The target is an ABM domain-containing protein.

Target sequence: MTTTVELTRFRVSSDRADDLLAARPGMIADFRADRAGFLGAKLVRVSPDEWLDIVEWRSSADFAASRAKGANLPGIRAFFDLIDELVSAEEGTLS

Starting binder sequence: MEEKAKEVQAKAEEMKAIYLEIYGMIIEAGGEVPGEPIIEFNNKFFMFEFNVAKVLKYVKKGDDEKAQKHYDKVLALYDELMPLKEEILELAAQ

In silico complex, binder last:
């Protein structure tokens, strides 16, 4: 099994950047509690209003299972509610 | 905008059922279901669900302009997801 990487690029108004960062710990806590195979995540600010979320999964199957649950928990919903636009969503593997 | 919200909810229920069918095939294959169509479907399904949630949010808030923006994206993603579903099911039948 190779590590699966989830890449999500999105936009948040620059004046809500602090709100986004404040909501991140709750989202991560919900992922750790509910999403089997969640290994960790890093949130990167690419420009004042654009971000890249890099999430690692034990497997593509674990990632798919998480996607099937969607925004089922309040920390996850709160984080995504702050996002204005999803720019792209990609899946890869660590080499 | 209430009619569009109902339409979007119905499409979301339909697409969730499709996704669960595809996910079930992944599980039965032991978690190894190679192929660009499945990866593309999973990514577009995520974007689809995100925009569905935005439509419902902005309809509730009475922000018709933002609701319409996300509704247009829901329709576009739905039209992209359906051919991918057909391709995936066809490959699974081999």
């Amino acid at each position: 099994m190779t590590t699966t990487v989830e890449l999500t690029r999105f936009r948040v108004s620059s004046d809500r950047a602090d709100d986004l960062l404040a909501a991140r710990p709750g989202m991560i806590a919900d992922f750790r509690a509910d999403r089997a195979g969640f290994l960790g995540a890093k949130l990167v600010r690419v420009s004042p209003d654009e971000w890249l979320d890099i999430v690692e999964w034990r497997s593509s199957a674990d990632f798919a299972a998480s996607r099937a649950k969607g925004a089922n928990l309040p920390g996850i919903r709160a984080f995504f509610d702050l996002i204005d636009e999803l720019v792209s969503a990609e899946e890869g593997t660590l080499s | 905008m209430e009619e569009k919200a109902k339409e979007v909810q119905a499409k979301a229920e339909e697409m969730k059922a499709i996704y669960l069918e595809i996910y079930g095939m992944i599980i039965e294959a032991g978690g190894e279901v190679p192929g660009e169509p499945i990866i593309e479907f999973n990514n577009k399904f995520f974007m689809f669900e995100f925009n569905v949630a935005k439509v419902l949010k902005y309809v509730k808030k009475g922000d018709d302009e933002k609701a319409q923006k996300h509704y247009d994206k829901v329709l576009a993603l739905y039209d992209e997801l359906m051919p991918l579903k057909e391709e995936i099911l066809e490959l699974a039948a081999q």

Nothing was measured; all structures and effects on binding are a model's predictions.

The first candidate made the substitution E32D in a binder loop, where E32 had no lasting contact with the target. Once E32D was introduced, the predicted interaction persisted essentially unaltered. D32 also stayed free, although binder M47 gained packing against target S88. The starting design remained the parent, the best design so far.

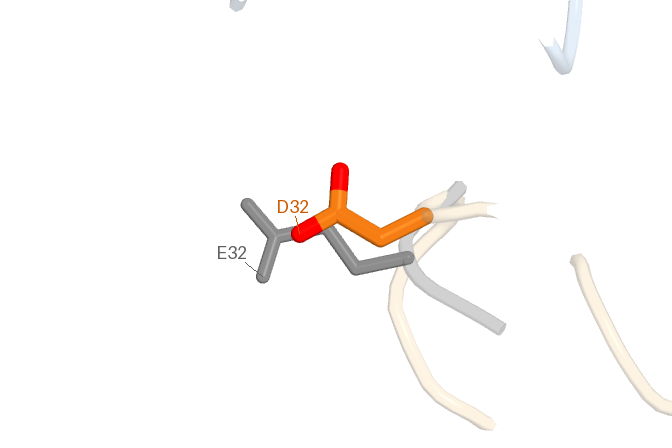
Binder E32D, with the old side chain gray and the new one orange; target residues, blue in close-ups, are too distant to appear here. Each close-up shows one of several predicted models, with close polar atoms joined by dashes; the text follows the consensus of the predictions, so the two can differ.

E28A+E32D added a change in the binder's first helix, where E28 likewise had no stable target partner. Binding was expected to stay level with the parent. Neither new residue engaged the target, which probably explains the indifference, and neither was kept.

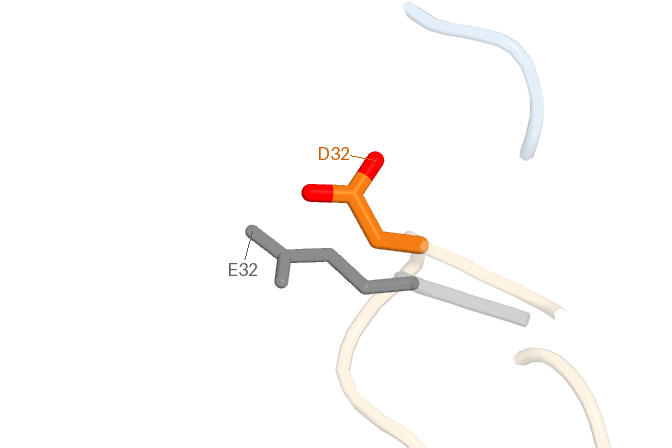
Binder E32D, with no target residue near enough to draw.

E3G+V33N changed the first helix and the loop, at positions that made no sustained target contact. The pair was likely beneficial for binding and became the parent. N33 hydrogen-bonded to target T93, binder I26 packed against target A61, and binder G31 formed a backbone-to-backbone hydrogen bond with target S60. An amide can bond where valine's side chain cannot and may have anchored the loop, though its effect was not separated from that of the noncontacting G3.

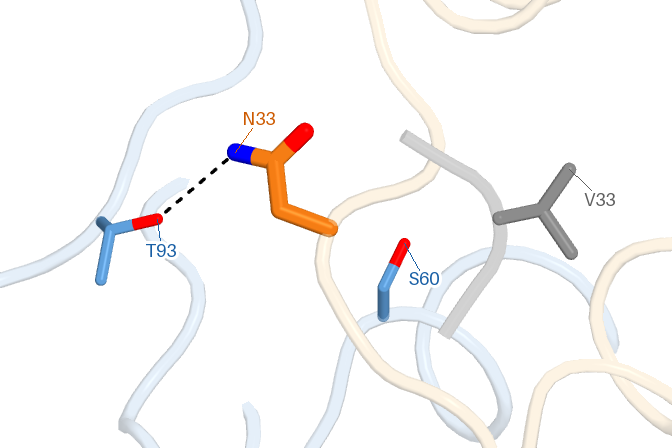
Binder V33N near target S60 and T93, with the old binder overlaid on the new pose.

Y23L+M82K replaced a first-helix tyrosine lying against target A64 and A65 and a third-helix methionine outside the interface. Once both were introduced, the modelled interaction strengthened, and they were carried forward. L23 covered the same alanines, binder Y19 gained packing against target A64, and K82 stayed unengaged. The smaller leucine may fit this alanine surface better, but K82 could also have contributed.

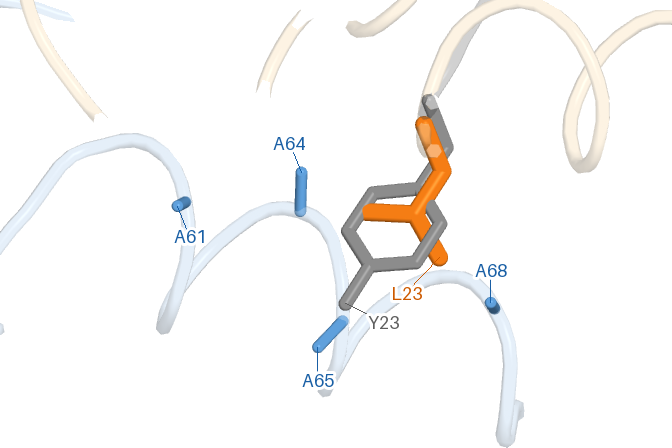
Binder Y23L beside target A61, A64, A65 and A68.

In E32I+F46Y, the loop glutamate had only grazed target S60, whereas F46 in the second helix had nestled against target T8, R67, F80, L86 and A89. Binding was expected to decrease sharply, so the parent stood. I32 packed against target S60 and bonded to it through its own backbone, but Y46 retained only target R67 and L86. The added hydroxyl plausibly suited this largely nonpolar pocket poorly, though neither substitution was tested alone.

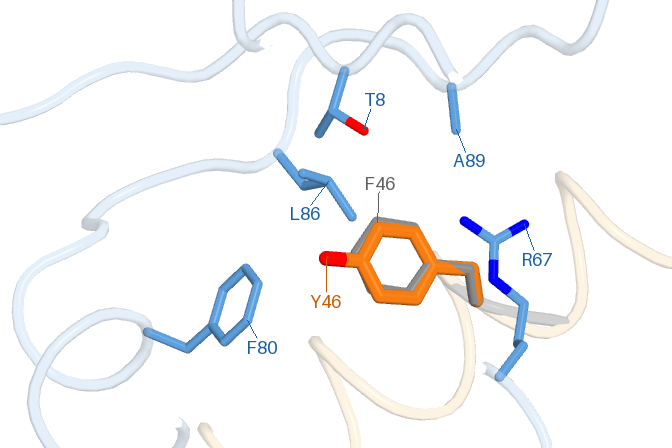
Binder F46Y among target T8, R67, F80, L86 and A89.

P34N replaced a loop proline that brushed target S60 and E91. It was likely neutral for binding and was not retained. N34 hydrogen-bonded to target S60, a gain perhaps offset by losing proline's rigidity.

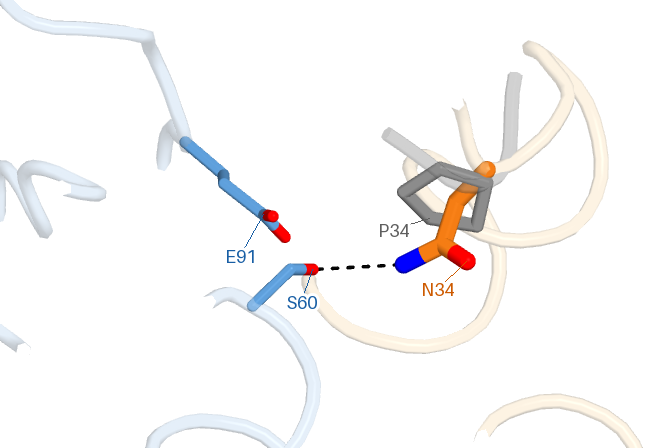
Binder P34N near target S60 and E91.

E13K+M25P altered first-helix residues with no persistent hold on the target. With the pair in place, the predicted interaction weakened, and it was dropped. Neither new residue engaged the target. Binder P34, N42 and K69 gained contacts with target S60, R67 and E85, respectively, but binder K16 and Y19 lost packing against target A68 and A64. Proline lacks the backbone hydrogen a helix needs and may have distorted this one.

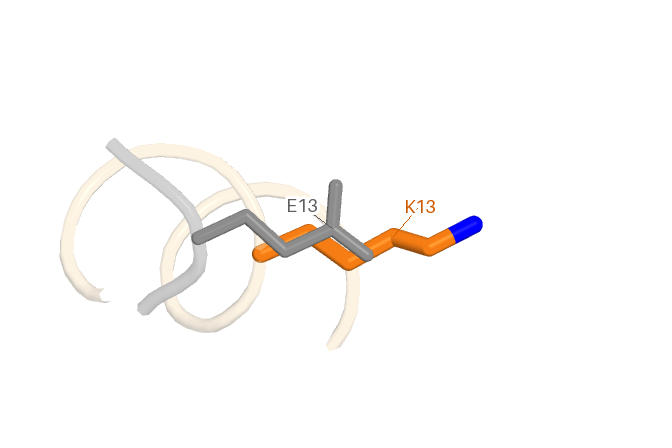
Binder E13K, with no target residue within drawing range.

F50E replaced a second-helix phenylalanine lying across target I83, D84, E85 and L86. Binding was expected to fall far below that of the parent, which was kept. E50 formed a salt bridge with target R77 and packed against target F80 and L86, while binder K57 lost its salt bridge to target D81. The new charge pair apparently could not replace a broad aromatic surface, and the nearby target acids may have disfavored a carboxylate.

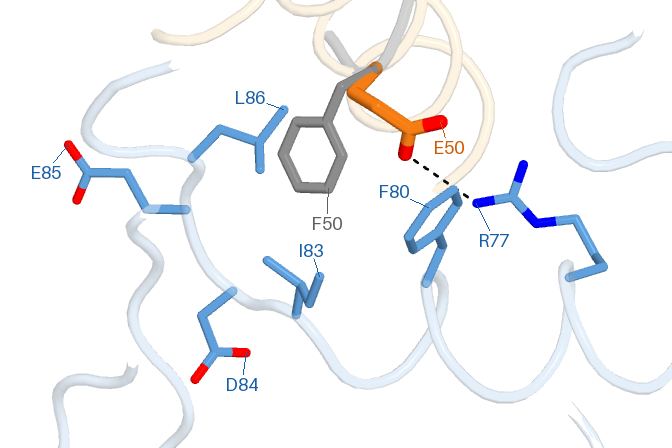
Binder F50E with target R77, F80 and I83 through L86.

G3E+P83A restored the first helix's original glutamate and removed a third-helix proline; neither G3 nor P83 had held the target. The pair was likely detrimental to binding and was discarded. The replacements were equally unengaged, so contacts do not explain the result.

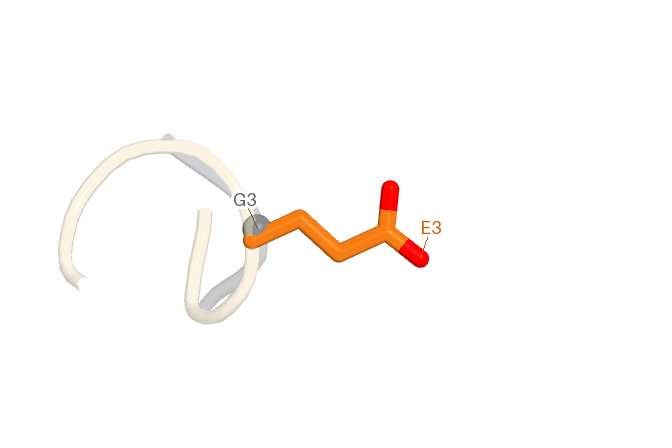
Binder G3E, with no target residue close enough to show.

G31W+F46W enlarged both a loop glycine that skimmed target S59, S60 and A61 and the phenylalanine seated against target T8, R67, F80, L86 and A89. Once the tryptophans were introduced, the computed interaction weakened greatly, and neither was kept. W31 only brushed target A61, and W46 lost target T8 and A89. Like tyrosine, tryptophan may have been too large for the pocket, although losing glycine's flexibility could also have hurt.

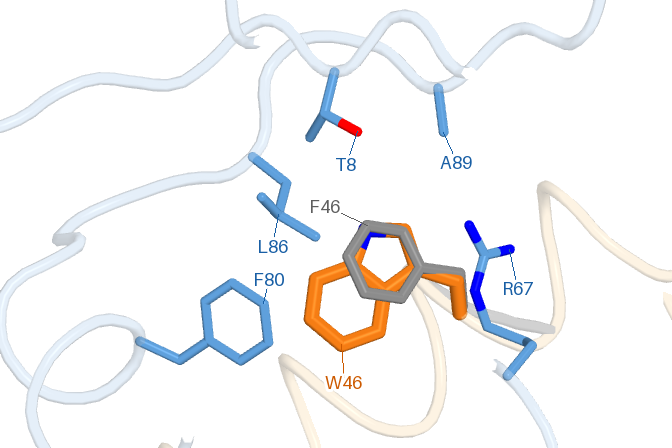
Binder F46W among target T8, R67, F80, L86 and A89.

H70Y changed a third-helix histidine that scarcely reached target D84. Binding was expected to increase, and this candidate became the parent. Y70 hydrogen-bonded to the backbone of target D84, while binder K57 lost its bond to the backbone of target D81. Tyrosine's greater length probably let it reach a partner that histidine could not.

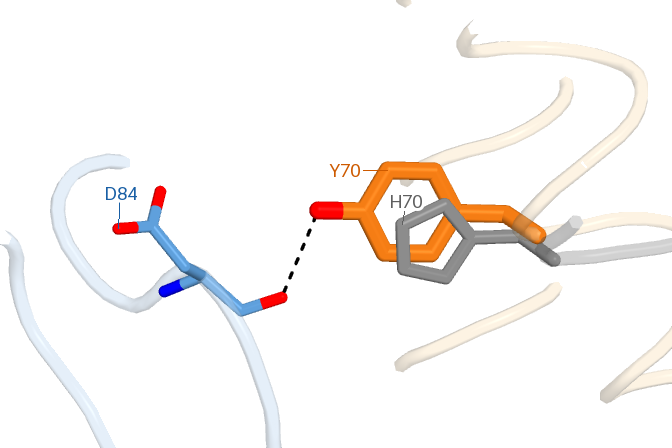
Binder H70Y beside target D84.

E32D+Y70H shortened the loop glutamate that grazed target S60 and reverted the tyrosine bonded to target D84. It was likely detrimental to binding, and the parent stayed. D32 lightly touched target M1 and S60, and H70 lost the backbone bond. Binder K57 regained its bond to target D81, binder N42 replaced N43 in bonding to target R67, and binder M47 left target S88 and A89. Since E32D alone had appeared neutral, the reversion was the probable cause.

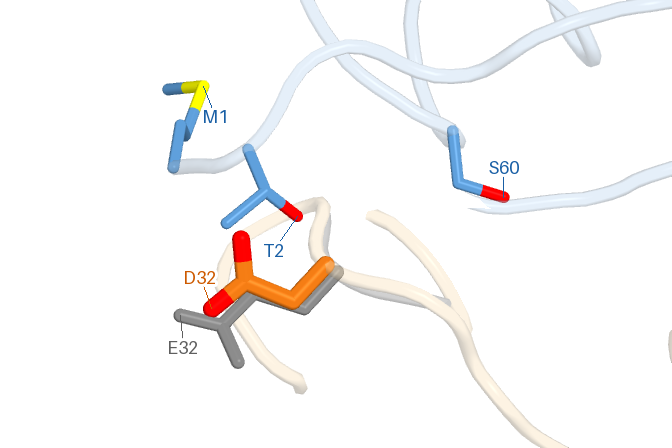
Binder E32D near target M1, T2 and S60.

F50Q+K73Y replaced the ring covering target I83 through L86 and a third-helix lysine salt-bridged to target E85. Once both were introduced, the predicted interaction weakened severely, and they were set aside. Q50 bonded to the backbone of target F80 but packed only against target L86. Y73 hardly reached target E85, and binder F46 lost target T8. As with F50E, lost aromatic packing was a plausible cause, here possibly compounded by the missing salt bridge.

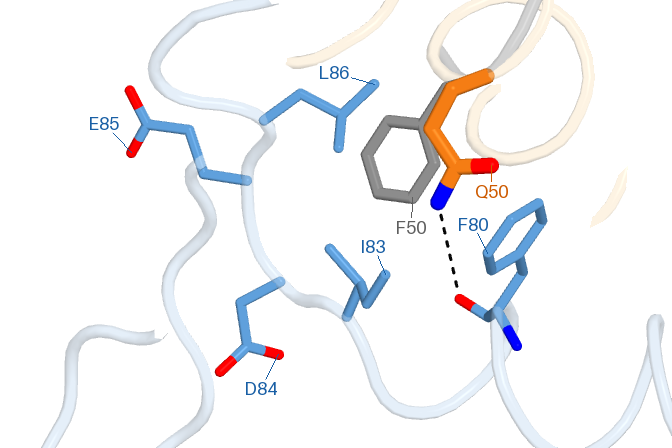
Binder F50Q with target F80 and I83 through L86.

In Y19A+K85R, the first-helix tyrosine had bonded to the backbone of target A64 and rested against target A64, R67 and A68; K85 in the third helix had no stable target partner. Binding was expected to stay about level, and the parent was unchanged. Neither replacement engaged the target. Binder L23 gained packing against target A61, while binder K16 and M47 lost theirs against target A68 and S88. Y19 thus seemed dispensable, which its contacts would not have suggested.

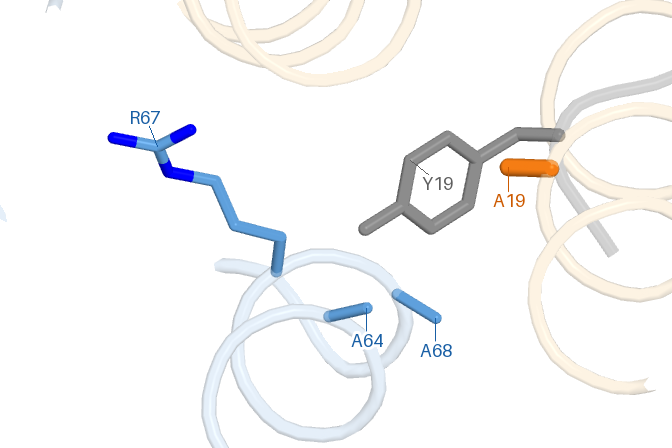
Binder Y19A beside target A64, R67 and A68.

L23P+N43H replaced the leucine on target A64 and A65 and a second-helix asparagine that bonded to target R67 and the A89 backbone while packing against target A89 and E90. The pair was likely detrimental to binding and was not kept. P23 still met both alanines. H43 kept the R67 bond and added target F63 and E91, but lost the backbone bond. Binder K16 let go of target A68, and binder Y19 moved its bond from target A64 to R67. Either another proline-disturbed helix or the lost A89 bond could have been responsible.

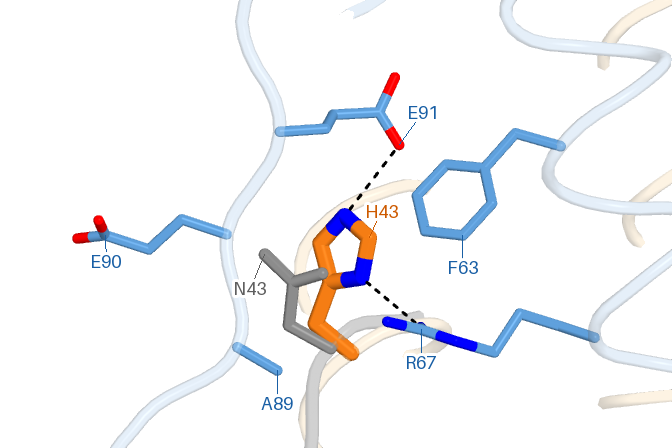
Binder N43H among target F63, R67, A89, E90 and E91.

N43D+P83E changed the same asparagine, bonded to target R67 and A89, and the noncontacting third-helix proline. Binding was expected to decrease steeply, and the parent was retained. D43 formed a salt bridge with target R67 but lost the A89 backbone bond and sat near the like-charged target E91. Aspartate lacks the amide's hydrogen-bond donor and was probably repelled, though P83E may share the blame, since the other candidate lacking P83 also declined.

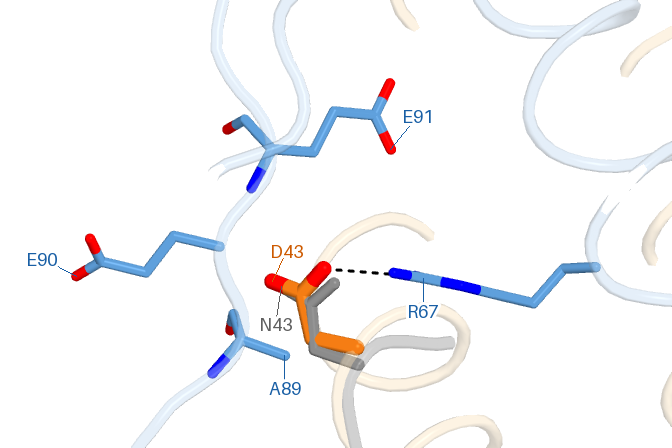
Binder N43D among target R67, A89, E90 and E91.

The best design carried E3G+Y23L+V33N+H70Y+M82K. It was predicted to bind far better than the starting design, with a confidently modelled interface.

Final binder sequence: MEGKAKEVQAKAEEMKAIYLEILGMIIEAGGENPGEPIIEFNNKFFMFEFNVAKVLKYVKKGDDEKAQKYYDKVLALYDELKPLKEEILELAAQ

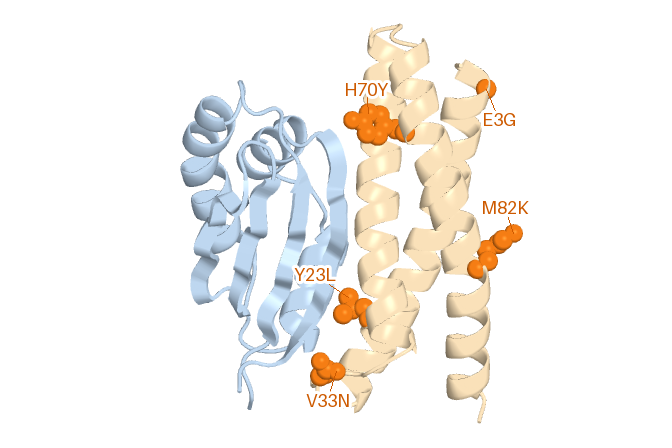
The final complex, with the target pale blue, the binder pale orange and side chains that differ from the start as orange spheres.

Overall, the predictions favored phenylalanine at binder positions 46 and 50, the first among target T8, R67, F80 and L86, the second across target I83 through L86. Around these they favored neutral side chains bonding to the target backbone: asparagine at 43 for target A89 and tyrosine at 70 for target D84. Leucine at 23 against the target's helical alanines, glycine at 31, asparagine at 33 and lysine at 73 opposite target E85 also appeared suitable, although that evidence came only from paired substitutions.

The predictions argued against larger rings at binder position 46, polar replacements at 50, an acid near target E91, prolines within the first helix and possibly removal of binder P83. New salt bridges did not rescue candidates that gave up aromatic packing or the backbone bond to target A89.